Interviewer: What surface does this minibinder cover on its target, the EIIA 2 protein of a Bacillota phosphoenolpyruvate-dependent sugar phosphotransferase system?

Target: MVMKVYFTEANPETDVDAIYAAGNVLKEHQCVDERFIHACLKRETKYPTGLALGGGKAIAMPHGGADFVQQDSVSVLRTKAPIAFGRMEDATQTVPVQLVFNLAISSGKNHLVMLRRLMQLFQDENFLNECMTLCPEKAAVYVGKCLEEAQDD

Starting binder: DEFREYLEDFREIVRILSSNSSEAREYFSDRAKEFREIYEEYKDSGGDSEEAVEKFEKFLEKI

Predicted complex (target, then binder):
């Protein structure tokens, strides 16, 4: 699986704003077409992607619109303040998210593979700490390397 | 086959989440059971069921 990784910082107020911020990066790099962000927003409403990881940390993985993906990619957004995302396993609750992994994956197989790899990485405190501390350019390289190494397992 | 690989990925996600949250583990375990049912229908059709493929596509919207 060949995957482009982008990492940016923003200070959005809502999960909707966060998904726009992350998805616009993918659009600007021509990884997705103009319909992708709306597909992610629509899906997030019905099937929220927030996941609590323990230790007060949480992530979100907005995705959808596989038909609108032109290049398999992930846009990671780090926020200064936590953003409330609906909880994956219980949509009536929210979790405070500072790392948003917006996934643009064109096939169902690659999507599940990426979910498995990300779940492995989320159990690694070093991975989460590096995503919270590295400057965006170095964080993008780091995340890309981590995803490649999970592939090799 | 491709669908069997999907089931293996679900099993691994459930295994990874065993130490994270019992609610997250249960959620993915339920999704794995749903996928297994679709896979069995697909397999029983000899890989030829349009309904099974459509069910799989709808299922992917949930994950």

Designer: The binder's first helix lies along target helix G108 to Q123, where nonpolar L112, L115 and M119 sit among charged K109 and R116. Its second helix covers target loop R87 to E89, and its third ends near target R43 and Y47. Every structure and binding effect here is a computer prediction, not a measurement. Each variant mutates the baseline, the best binder so far.

Interviewer: What about L60D with K62R? In the third helix, L60 touches target G108, while K62 meets target Y47 and bonds through its backbone to R43.

Designer: A predicted loss, with no reliable placement on the target. Aspartate may be costly in a nonpolar contact, but the two mutations can't be separated.

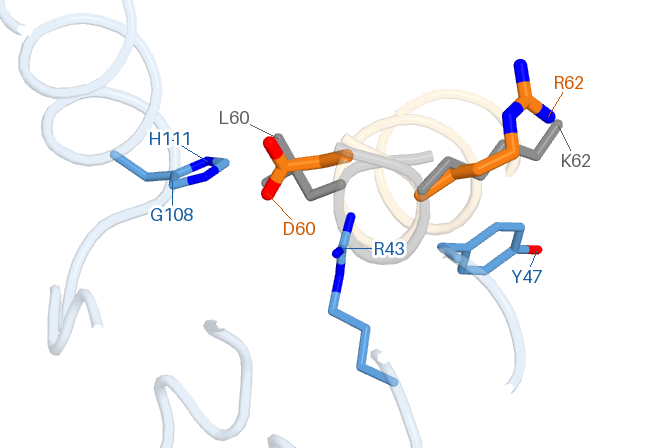
K62R and L60D near target R43, Y47 and G108, with old side chains gray, new ones orange and target residues blue. These views use one predicted model apiece and draw its polar contacts as dashes; only those that persist from model to model count as bonds in the text.

Interviewer: And I16V, Y27K and L60F? I16 rests on target M119, Q120 and Q123, Y27 on target M88 and E89, and L60 on target G108.

Designer: This is expected to be a weaker binder, and its position is uncertain. The shorter valine and the missing ring at 27 may thin the packing.

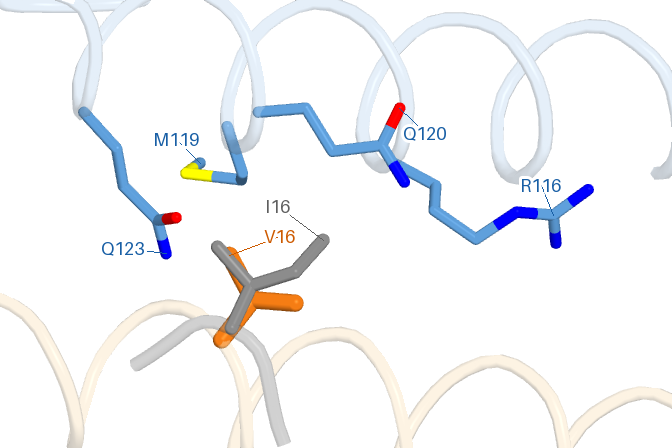
I16V beside target M119, Q120 and Q123.

Interviewer: E5 forms a salt bridge with target K109, and F28 touches target M88. What do E5R and F28L do?

Designer: They are predicted to diminish binding. No dependable complex emerges, though arginine plausibly repels the lysine that glutamate attracts.

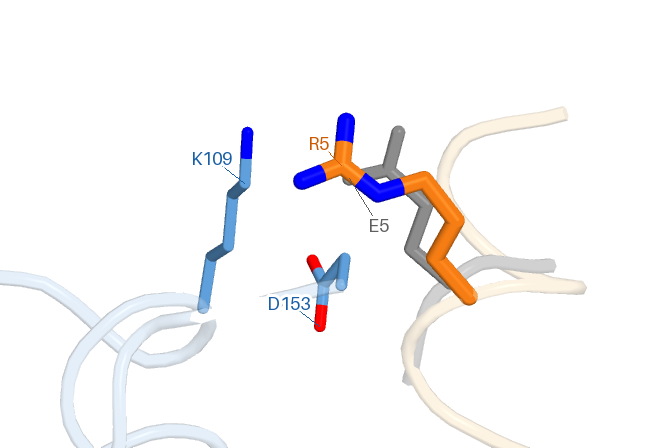
E5R with target K109 and D153.

Interviewer: How about E2W and D9H? E2 grazes target K109, and D9 pairs with target R116.

Designer: Predicted binding is essentially unchanged, so the baseline stays. W2 finds no lasting partner. H9 contacts target V113 and R116 and hydrogen-bonds to the latter, perhaps making up for the salt bridge.

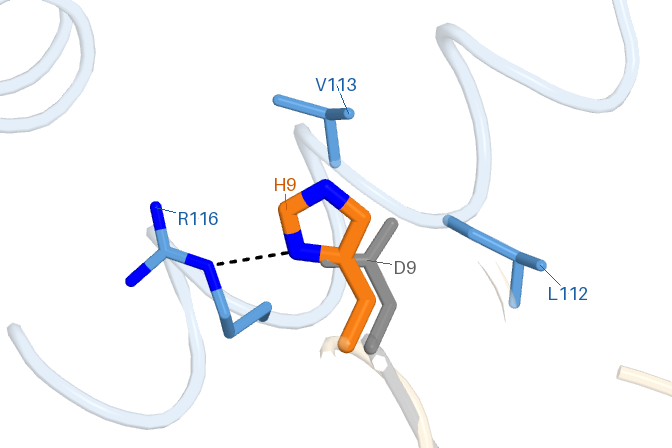
D9H beside target L112, V113 and R116.

Interviewer: And E2D, Y6F and I13V? E2 brushes target K109. Y6 covers target G108, K109 and L112, bonding to K109's backbone, and I13 meets target L115 and R116.

Designer: The result is a predicted loss, without trustworthy contacts to explain it. Valine might reach less far into the nonpolar patch.

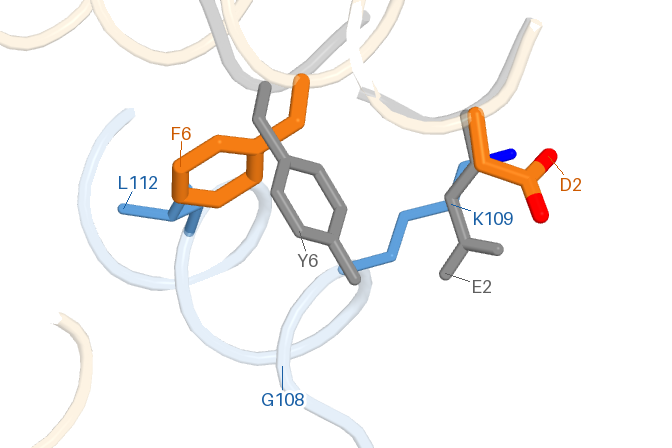
Y6F and E2D, overlaid on the baseline's pose, near target G108, K109 and L112.

Interviewer: What of I16M, E23Q and K62A? I16 lies against target M119, Q120 and Q123, E23 salt-bridges target R87, and K62 meets target R43 and Y47.

Designer: Binding is expected to weaken. With all three helices altered and the docking unresolved, no single cause stands out.

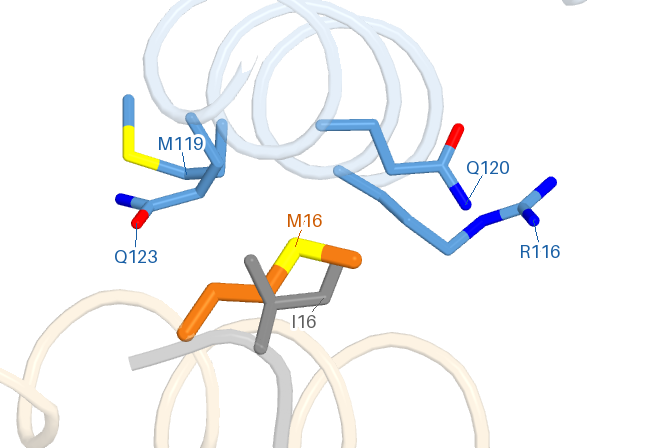
I16M beside target M119, Q120 and Q123.

Interviewer: K62Q and I63N change the tail. Both old residues bond through their backbones to target R43; K62 also touches target Y47, and I63 bonds to target H63. What follows?

Designer: A predicted loss, with no clear binding geometry. Backbone bonds need no particular side chain, so the side chains may contribute something else, such as nonpolar bulk.

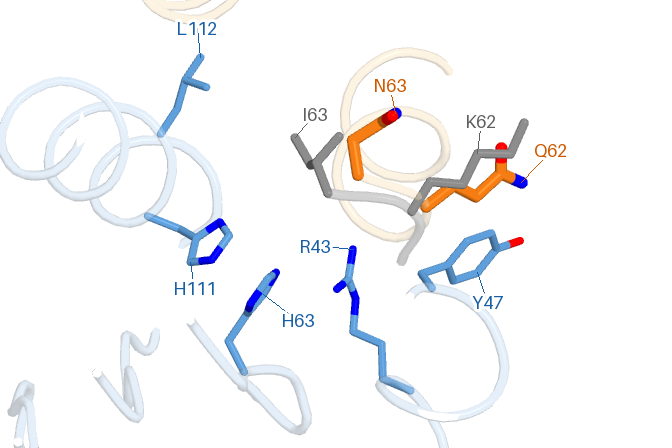
I63N and K62Q near target R43, Y47 and H63.

Interviewer: And Y6L, I16Y and Y27N, where the old residues sit around target L112, M119 and M88, respectively?

Designer: Together they are predicted to diminish binding, and the binder finds no convincing position. Tyrosine may crowd position 16, or asparagine may cover the target loop poorly.

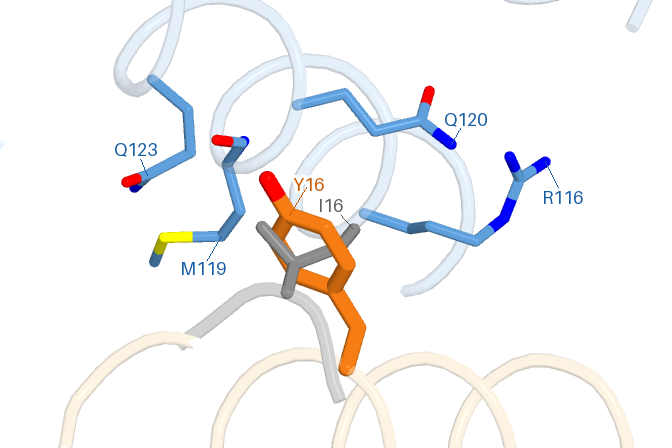
I16Y, overlaid on the baseline's pose, near target M119, Q120 and Q123.

Interviewer: What about L17M and Y27F? L17 touches target M119, and Y27 touches target M88 and E89.

Designer: A large predicted gain, and this becomes the baseline. Both keep their partners, and M17 also reaches target L51. Binder L60 gains target H111 and binder E61 gains target Y47, while the backbones at 62 and 63 release target R43. Flexible methionine may fit better, or a ring without its hydroxyl may suit target M88; neither is tested alone.

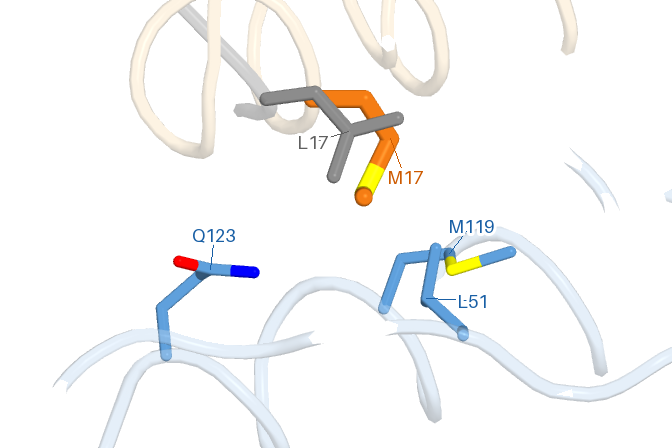
L17M with target L51, M119 and Q123.

Interviewer: L60 now lies against target G108, H111 and L112, and E61 against target Y47. How do L60F and E61K fare?

Designer: This variant is expected to be a weaker binder. F60 only skims target G108, and binder I63 leaves target L115, although the backbones of K61 and the tail bond to target R43. The ring may fit poorly, costing more than those bonds repay.

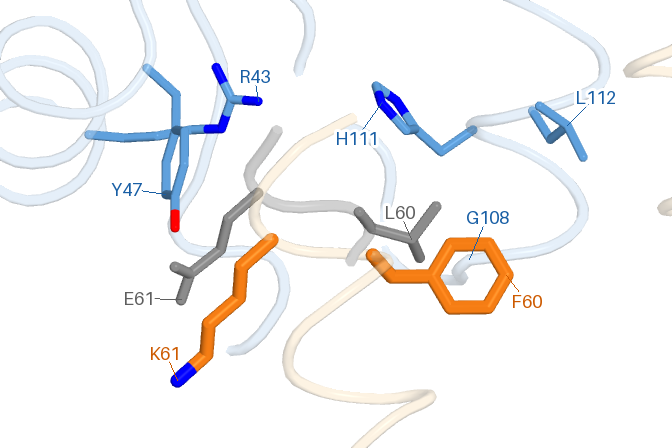
L60F and E61K near target R43, Y47, G108 and H111.

Interviewer: And Y6M with E23A? Y6 still covers target G108, K109 and L112 with its hydrogen bond, and E23 touches target R87 and E89.

Designer: They are predicted to boost binding, and both are kept. M6 retains target K109 and L112, so tyrosine's bond appears dispensable. A23 touches target E89, possibly relieving repulsion between two glutamates. Binder E2 and D9 add packing against target K109 and R116, respectively.

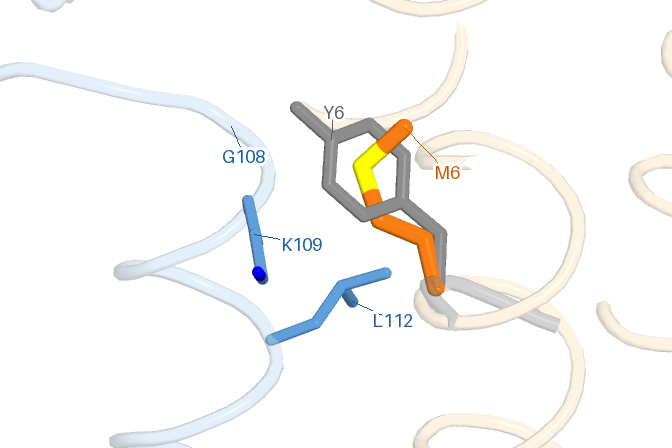
Y6M beside target G108, K109 and L112.

Interviewer: In the second helix, what about S22P, A24G and D30E? A24 grazes target E89, and the others have no stable contact.

Designer: Predicted binding holds level, and none is adopted. G24 brushes target L51, while P22 and E30 stay unengaged. The bond to target A52's backbone passes from binder N20 to S21, among other shifts that may cancel out.

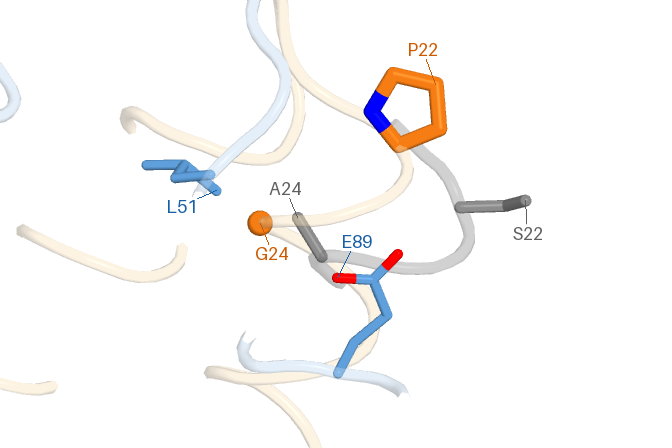
A24G and S22P near target L51 and E89.

Interviewer: And S21T with F28D? S21, in a loop, skims target R87 and E89, while F28 rests on target M88 and M119.

Designer: A large predicted loss, with no reliable complex. Replacing a ring with a charge against two methionines is the likeliest cause, though threonine may contribute.

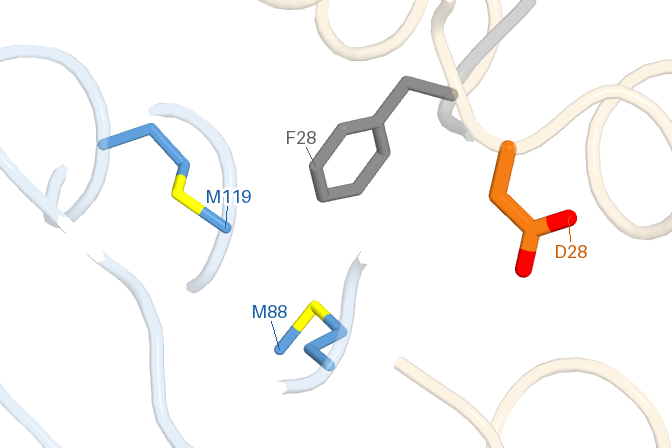
F28D, overlaid on the baseline's pose, with target M88 and M119.

Interviewer: What about E12T, N20I and A24G? E12 touches target R116, N20 bonds to target A52's backbone, and A24 grazes target E89.

Designer: This is expected to be a stronger binder and becomes the baseline. T12 keeps target R116, G24 brushes target L51, and I20 settles against target F122 and Q123. Binder S19 bonds to target Q123 and binder I13 reaches target M119, though some contacts go, including M17's with target L51. Longer packing along the target helix may explain it, but no mutation is isolated.

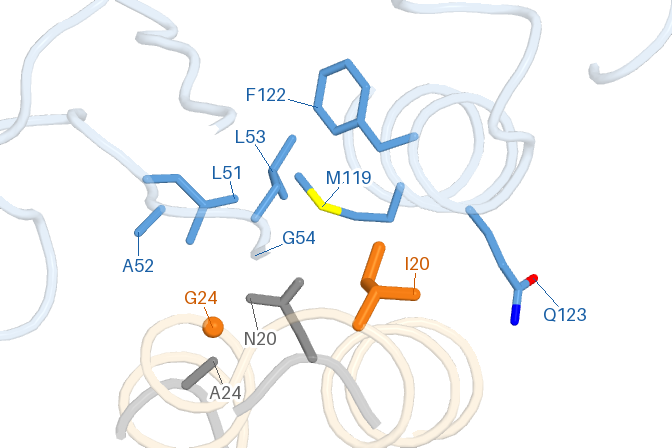
N20I and A24G near target L51, A52, F122 and Q123.

Interviewer: S21 now bonds to target A52's backbone and touches target L53. Binder V53, in the third helix, has no regular target partner. What do S21A and V53A do?

Designer: They are predicted to diminish binding sharply. A21 touches target L51 but lacks the bonding hydroxyl, and binder I20 loses target F122. A53 remains outside the interface, so any harm there may come through the binder's fold.

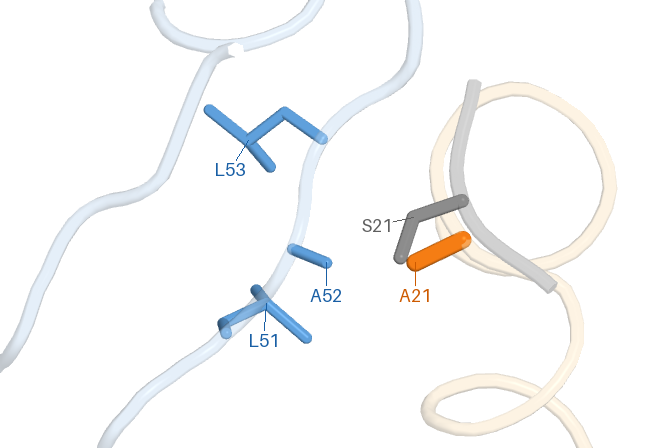
S21A beside target L51, A52 and L53.

Interviewer: And S21A with S22P, changing that same serine at target A52 and L53 along with its unengaged neighbor?

Designer: A predicted loss, though less severe. A21 again meets target L51, P22 has no steady partner, and binder S19 and F28 lose target Q123 and M119, respectively. Both alanine variants suggest that serine's bond matters.

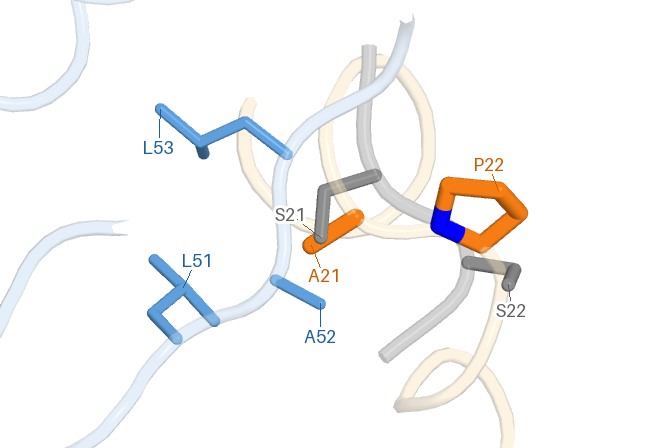
S21A and S22P near target L51, A52 and L53.

Interviewer: Which design comes out best overall?

Designer: The one carrying Y6M, E12T, L17M, N20I, E23A, A24G and Y27F. Its interface is confidently modelled, and it is expected to be a far stronger binder than the start.

Final binder: DEFREMLEDFRTIVRIMSSISSAGREFFSDRAKEFREIYEEYKDSGGDSEEAVEKFEKFLEKI

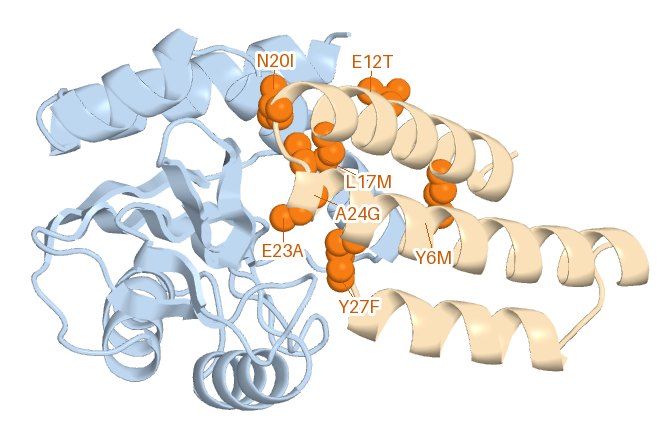
The whole final complex, target pale blue and binder pale orange, with side chains that differ from the start as orange spheres.

Interviewer: So what does this target want from a binder?

Designer: The predictions favor a nonpolar stripe of binder M6, F10, I13, I16, M17 and I20 along the target helix from L112 to F122, with binder rings F27 and F28 over target M88. They favor acids at binder 5 and 9 facing target K109 and R116, although histidine seems tolerated at 9. Serines at 19 and 21 supply hydrogen bonds, a small neutral residue at 23 sits by target E89, and leucine suits 60.

Because the mutations come in groups, each preference is an inference. Still, the predictions argue against charge at binder 27, 28 or 60, a positive residue at 5, replacing I16, and removing S21's hydroxyl.